Designing a minibinder against RimI

The starting design is a helical minibinder of 84 residues that rests its first two helices on a largely helical patch of its target, the ribosomal protein S18 acetylase RimI from Actinopolyspora. All structures and binding changes described here are computed predictions, not experimental observations.

Target sequence: MTSIADIRPMTSEDVPEVLKTGNDVFDTDEFPYSTWSLSAIAKHLDQQPEACHVAHSEGAVVGFILASMPFLTHQHWGHVEWIALRPGFQGRALASKLADASLRALYGAGATRVVADIATANRQSKLLARSLGFTELTTVSLFAAPSLEWIKTPDRAVEVAASEA

Starting binder sequence: MSSYERALEELKAHKELLKKLIKKFGAEEVLDVFSSSFKELDPEELFRVFAKVFSDEPEYLEEVKEYFSKDIDVSKLFEEVFKE

Computed backbone of the complex, before any changes:
Amino acid sequence: MTSIADIRPMTSEDVPEVLKTGNDVFDTDEFPYSTWSLSAIAKHLDQQPEACHVAHSEGAVVGFILASMPFLTHQHWGHVEWIALRPGFQGRALASKLADASLRALYGAGATRVVADIATANRQSKLLARSLGFTELTTVSLFAAPSLEWIKTPDRAVEVAASEA
Amino acid sequence: MSSYERALEELKAHKELLKKLIKKFGAEEVLDVFSSSFKELDPEELFRVFAKVFSDEPEYLEEVKEYFSKDIDVSKLFEEVFKE
Repeated sequence: MTSIADIRPMTSEDVPEVLKTGNDVFDTDEFPYSTWSLSAIAKHLDQQPEACHVAHSEGAVVGFILASMPFLTHQHWGHVEWIALRPGFQGRALASKLADASLRALYGAGATRVVADIATANRQSKLLARSLGFTELTTVSLFAAPSLEWIKTPDRAVEVAASEA
Repeated sequence: MSSYERALEELKAHKELLKKLIKKFGAEEVLDVFSSSFKELDPEELFRVFAKVFSDEPEYLEEVKEYFSKDIDVSKLFEEVFKE
């Protein structure tokens, strides 16, 4: 029998399952802008609970979306920050239903723009966003300084391309 | 900020939510889930965090002691956490 997942607004009682789902699904160690945590969930539920939803199948949370206004200093920009689905539920249809419910809530509350920050390597999330009508607004490159070990290495070669002028 | 300090700050900020969830689902389920969010902390460190979060909540503190007694010597560690 195929289980149908229903979508409803998230409540604080969903937090343990949402936290566990994100712990199981997200690999955030290499993404310095956002860290998956209890505070990440609580932020969105406190700011705009109506924009946060869970997908529910047979008494269990199988997916969620966390979103709210504002995004940084932009008071009327909604931010869709976290979306996840458990294995076995990772079809685009359910992700689209979660995103649609959140977008409707954000725009209904007065958002003039809704943004999502997606790692450039995350092809699946970019495809979902485009299917929902998102387009790329901008990109950011994160550069890191040399390690202390490198800087302290005597006689290290300094290679600067002569053609950069 | 250390992983210990980060966990303590985060869980203290959400103490009332934790209490509500423990009442609804029981301490074992809630502590299992929230402990798993801090994989860098060992059971003694996790016990210290939760014991400090619930330091003024005797009924919840007993639940924490019971939960961690499966993995560590809670009696000795509890005295260390609250020793003057």

In the middle of the interface, the binder's L17, L21, F25, V33 and F34 cover a nonpolar surface formed by target V15, P16, L19 and L38. Polar contacts surround them. On the first helix, E10 hydrogen-bonds to the backbone of target L38 and S39, H14 bonds to target S39, K20 bonds to target S12, and K24 forms a salt bridge with target E13. On the second, S36 and S37 hydrogen-bond to target N23. Each trial mutates the baseline, meaning the best binder so far.

What is the binding verdict on D42->N? Indifferent, with no real change predicted. Position 42 lies in a binder loop, and neither the acid nor its neutral amide keeps a contact with the target, which probably explains why the charge matters little. The baseline keeps D42.

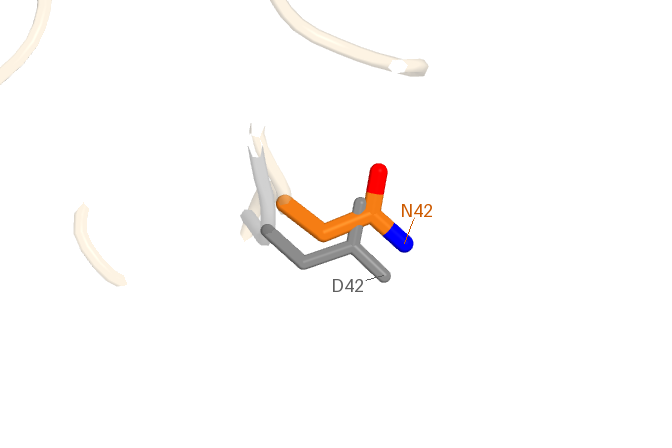
Close-up of D42->N, with the old side chain gray and the new one orange; target residues, blue in these views, are too distant to appear here. These views use one predicted model apiece and draw its polar contacts as dashes; some don't hold up in repeat predictions, and the text doesn't count them.

Is the L17->A variant better, worse or the same as the baseline? Far worse in predicted binding. Leucine on the first helix rests against target V15, whereas the alanine variant cannot be placed reliably on the target. Trimming the side chain to a methyl group may leave a hollow at the interface or loosen the binder's own packing. L17 stays.

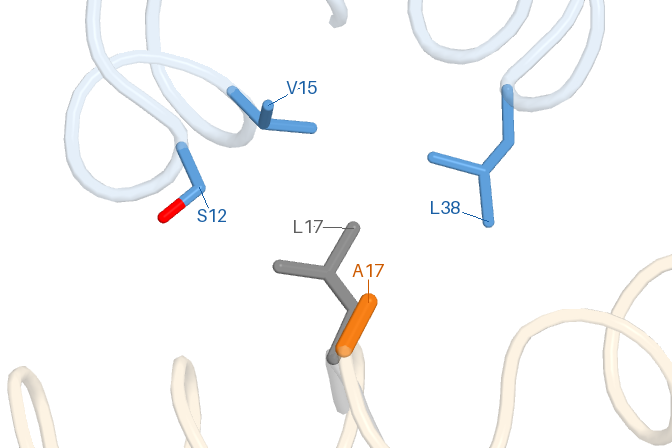
L17->A, overlaid on the baseline's pose, beside target S12, V15 and L38.

Would E10->L/F25->K/F34->Y outcompete the baseline for the target? No, it is predicted to lose by a wide margin. In the baseline, E10 bonds to the target backbone, F25 lies against target E13 and P16, and F34 meets target L19 and L38. The variant has no dependable pose. Leucine cannot make glutamate's side-chain hydrogen bonds, and the other mutations bring polar groups to a greasy surface, but their separate effects are unknown. None is kept.

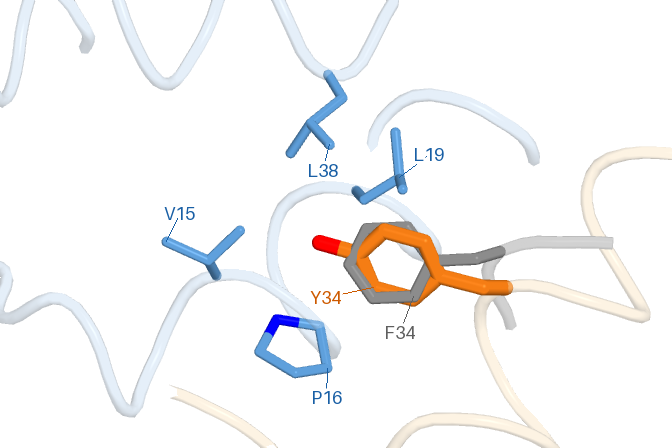
F34->Y with target V15, P16, L19 and L38.

Any binding penalty or bonus from L21->A? A predicted penalty. L21 reaches from the first helix to target V15 and P16, and with alanine the binder's placement becomes uncertain. A methyl group is probably too small to cover these nonpolar residues, and leucine is retained.

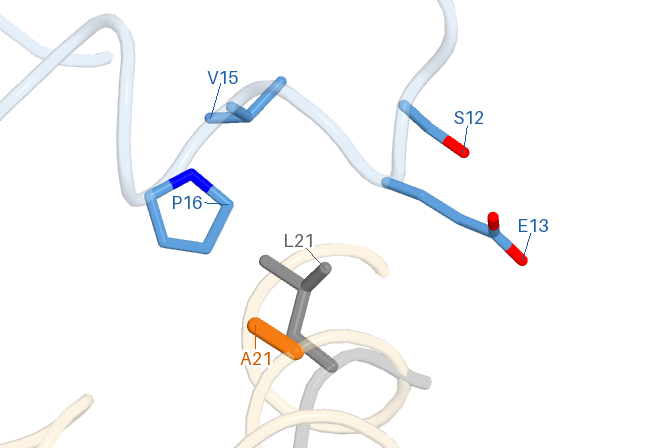
L21->A facing target S12, E13, V15 and P16.

Does L21->Y make the binder hold the target better? No, it is predicted to bind worse. Tyrosine preserves the contacts with target V15 and P16 and adds a hydrogen bond to the backbone of target S12. Elsewhere, binder E10 gains a bond to target S39, while binder V33 loses touch with target P16. Taken with the alanine result, this suggests a space sized for leucine, where extra hydrogen bonds do not make up for a poorer fit. L21 stays.

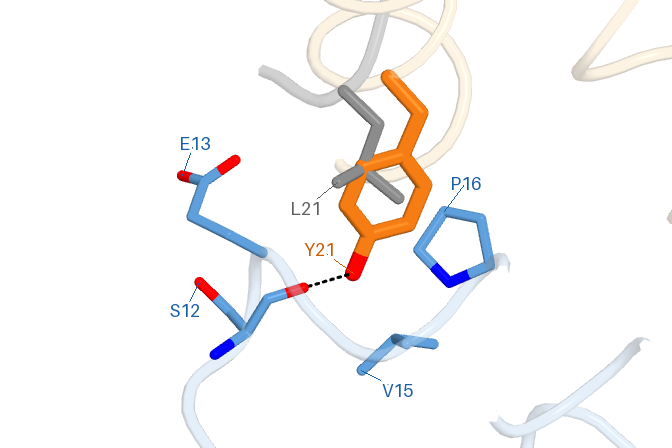
L21->Y among target S12, E13, V15 and P16.

Does E10->D/L17->A/K20->N give better affinity than the baseline has? No, the computed affinity is far poorer. The original residues bond to the backbone of target L38 and S39, touch target V15 and bond to target S12, respectively. All the replacements are shorter, and no trustworthy pose shows what they reach. L17->A is very costly alone, so this trial says little about the other two mutations. All are dropped.

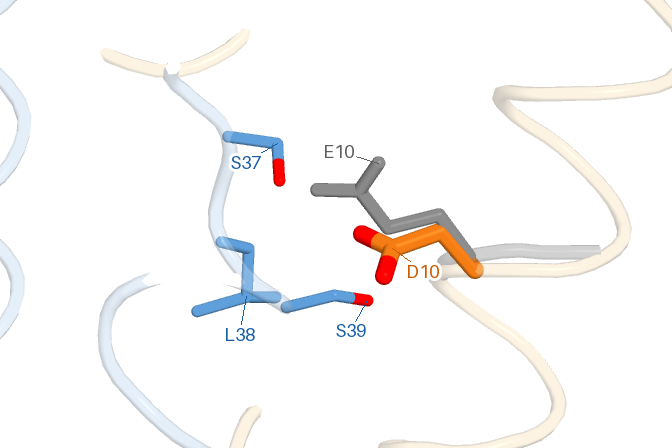
E10->D, overlaid on the baseline's pose, near target S37, L38 and S39.

What is the verdict on E10->W/H14->D/K39->R? Strongly unfavorable, with much weaker binding predicted. Binder E10 and H14 both engage target L38 and S39, while K39, in a binder loop, only grazes target N23. The variant's position on the target is unresolved. A bulky ring at 10 and a short acid at 14 could disrupt the hydrogen bonding, though no single mutation can be blamed. The baseline stands.

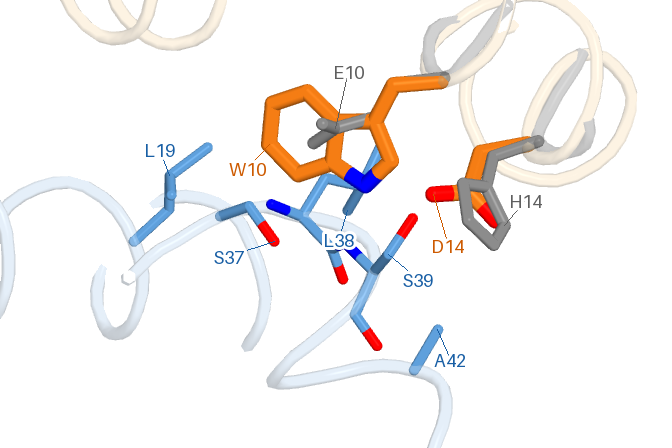
E10->W/H14->D, overlaid on the baseline's pose, with target L19, S37, L38, S39 and A42.

Is E29->Y better, worse or the same for binding the target? Far better, according to the prediction. Glutamate at this spot on the second helix makes no lasting target contact, but tyrosine settles against target P16. Aromatic rings pair well with proline, so the gain plausibly comes from extending the nonpolar interface. Removing a negative charge near target E17 may also help. This variant becomes the baseline.

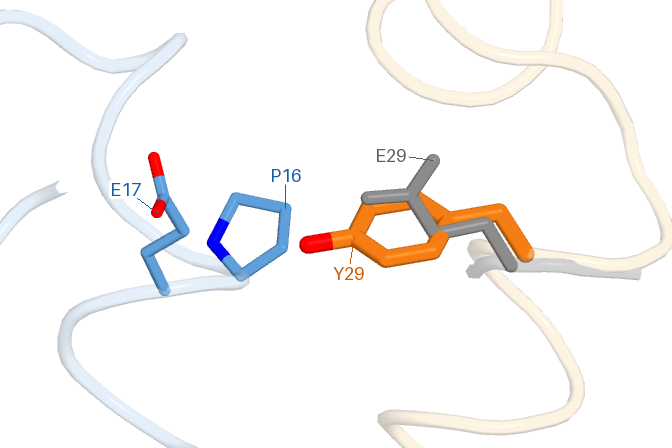
E29->Y beside target P16 and E17.

Would V33->I/F34->V/I72->V outcompete the baseline? Yes, it is predicted to. On the second helix, V33 touches only target P16 in the current baseline, while the larger isoleucine spans target P16, L19 and K20. F34 gives up its contacts with target P16, L19 and L38, as valine merely brushes L19. Binder loop position 72 stays off the interface. Binder S36 regains a bond to target N23, and binder L17 leaves target V15. Shifting bulk from 34 to 33 may seat the helix better, although the trial does not isolate the cause. All three mutations are carried forward.

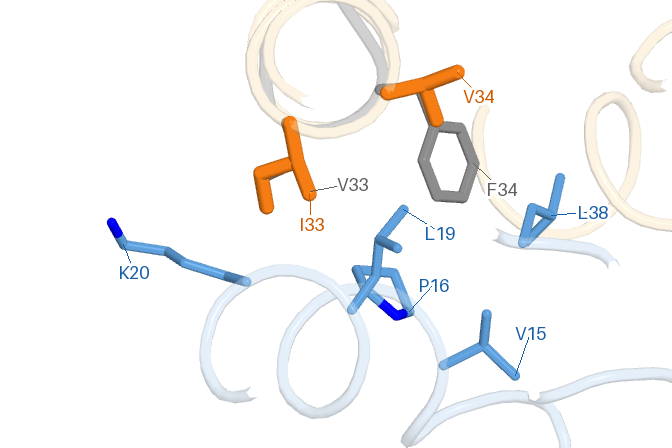
V33->I/F34->V with target V15, P16, L19, K20 and L38.

Any penalty or bonus from F25->H? A penalty in modelled binding. Phenylalanine on the first helix presses against target E13 and P16. Histidine keeps the proline contact but trades the packing against E13 for a hydrogen bond to its backbone. The smaller, more polar ring seems to cover this patch less well, and F25 remains.

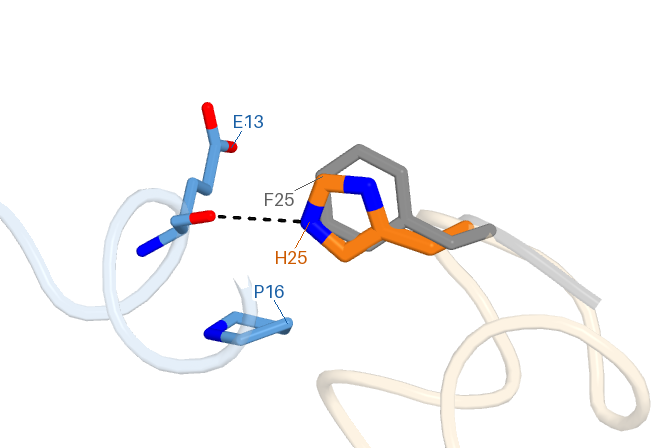
F25->H next to target E13 and P16.

Does L11->D/I33->T/S37->T improve binding? No, predicted binding falls sharply. Binder position 11 loses its faint touch on target L38, T33 keeps only target K20 of isoleucine's partners, and T37 leans on target L19 instead of bonding to target N23. Binder E10 loses its bonds to the target backbone and meets target K43, while binder A13 meets target A42 and D46. This suggests that the binder shifts when nonpolar side chains turn polar, but the mutations' shares cannot be separated. None is kept.

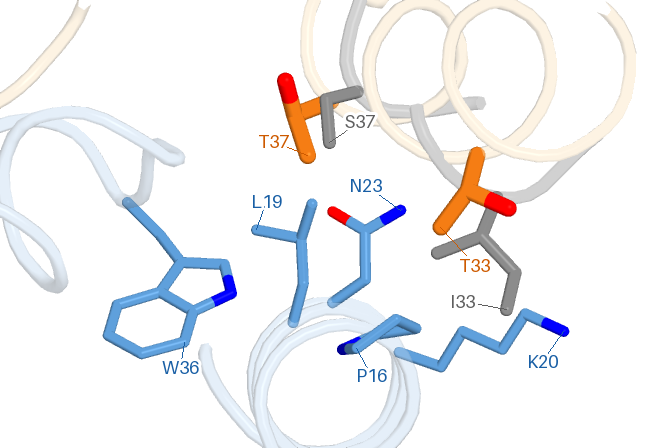
I33->T/S37->T with target P16, L19, K20, N23 and W36.

Does Y60->F give better affinity than the baseline has? No, the expected affinity is about equal. Neither ring on the binder's fourth helix makes steady contact with the target, so the hydroxyl appears unimportant to the interface. Y60 stays.

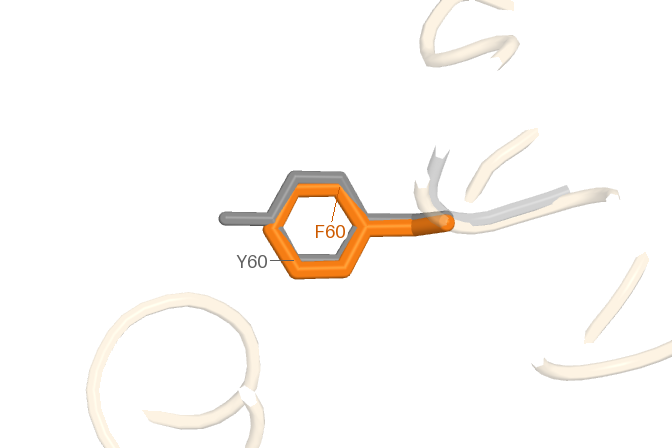
Y60->F, with no target residue near enough to be drawn.

What is the binding verdict on H14->V/Y29->E/I33->Q? Unfavorable, with a large predicted loss. V14 still touches target L38 and S39 but lacks histidine's hydrogen bond, and E29 hardly reaches target P16. Q33 also leaves that proline, keeping target L19 and K20 and bonding to target N23. Binder E10 swaps its bonds to the target backbone for another to target S39, and binder L17 and V34 pick up target L38. Uncovering P16 is a likely contributor, given the earlier effect of Y29 alone. The baseline is unchanged.

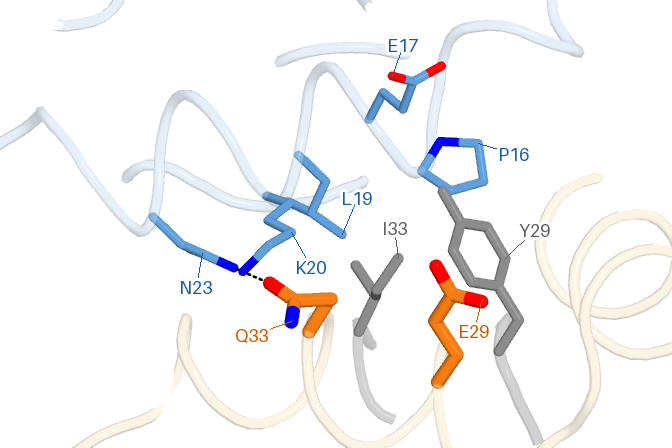
Y29->E/I33->Q with target P16, E17, L19, K20 and N23.

Is L21->F/Y29->K/S37->T better, worse or the same as the baseline? Worse in predicted binding. F21 still contacts target V15 and P16, and T37 retains the bond to target N23. K29 forms a salt bridge with target E17 in place of tyrosine's contact with the proline, while binder E10 and the backbone of I33 gain bonds to target S39 and N23, respectively. An exposed salt bridge may be a poor trade for ring packing, or phenylalanine may fit badly at 21. The mutations are set aside.

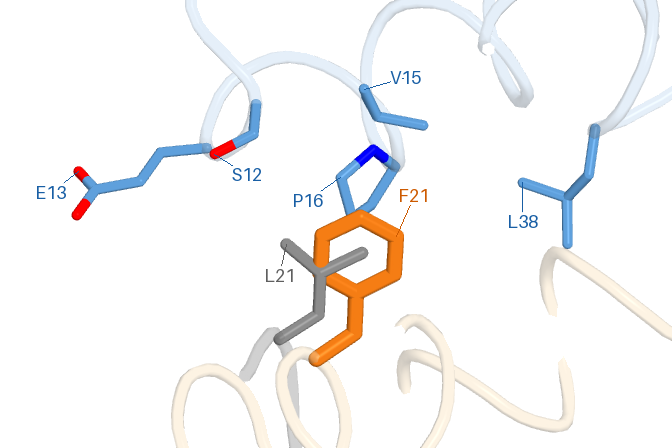
L21->F with target S12, E13, V15, P16 and L38.

Would F25->M outcompete the baseline? No, it is expected to lose. Methionine touches target E13 and P16 just as phenylalanine does, so the contacts alone do not explain the result. Since histidine also falls short, the position may need a side chain that is both aromatic and nonpolar. F25 stays.

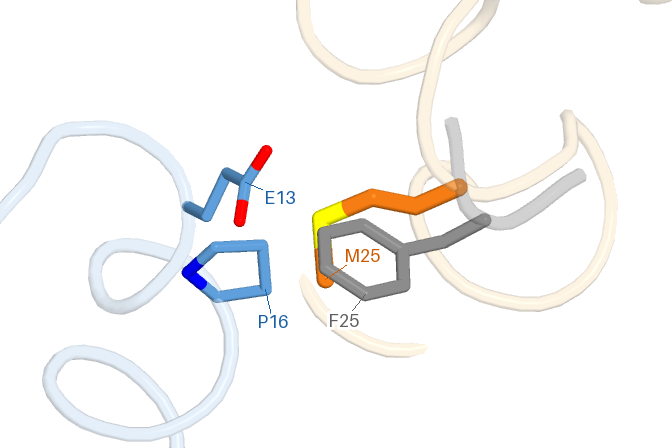
F25->M beside target E13 and P16.

Which design comes out best overall? It is the one carrying E29->Y/V33->I/F34->V/I72->V, which has a confidently modelled interface and is predicted to bind far better than the start.

Final binder sequence: MSSYERALEELKAHKELLKKLIKKFGAEYVLDIVSSSFKELDPEELFRVFAKVFSDEPEYLEEVKEYFSKDVDVSKLFEEVFKE

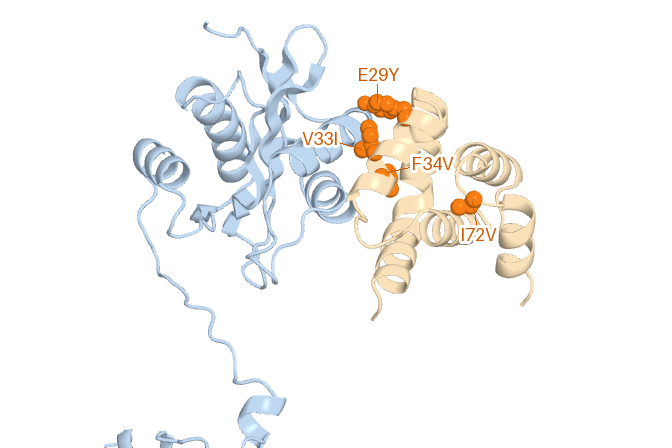
The whole final complex, with the target pale blue, the binder pale orange and the side chains that differ from the start as orange spheres.

What does this target want from a binder? The predictions favor close nonpolar packing around target P16 and its neighbors V15 and L19. On the binder, that means leucine at 21, phenylalanine at 25 and tyrosine at 29, along with isoleucine at 33, whose support comes only from combined mutations. Leucine at 17 is favored over alanine, although it has no steady target contact in the final design. At the rim, the best design keeps hydrogen bonds from binder E10 and H14 to the target's L38 and S39 region, from binder K20 to target S12, and from binder S36 and S37 to target N23, though none of these positions is tested alone.

The predictions disfavor shrinking either leucine, putting tyrosine at 21, or trading the packing around target P16 for polar contacts, even when a new hydrogen bond or salt bridge appears. Conservative mutations away from the interface, at binder positions 42 and 60, make little predicted difference.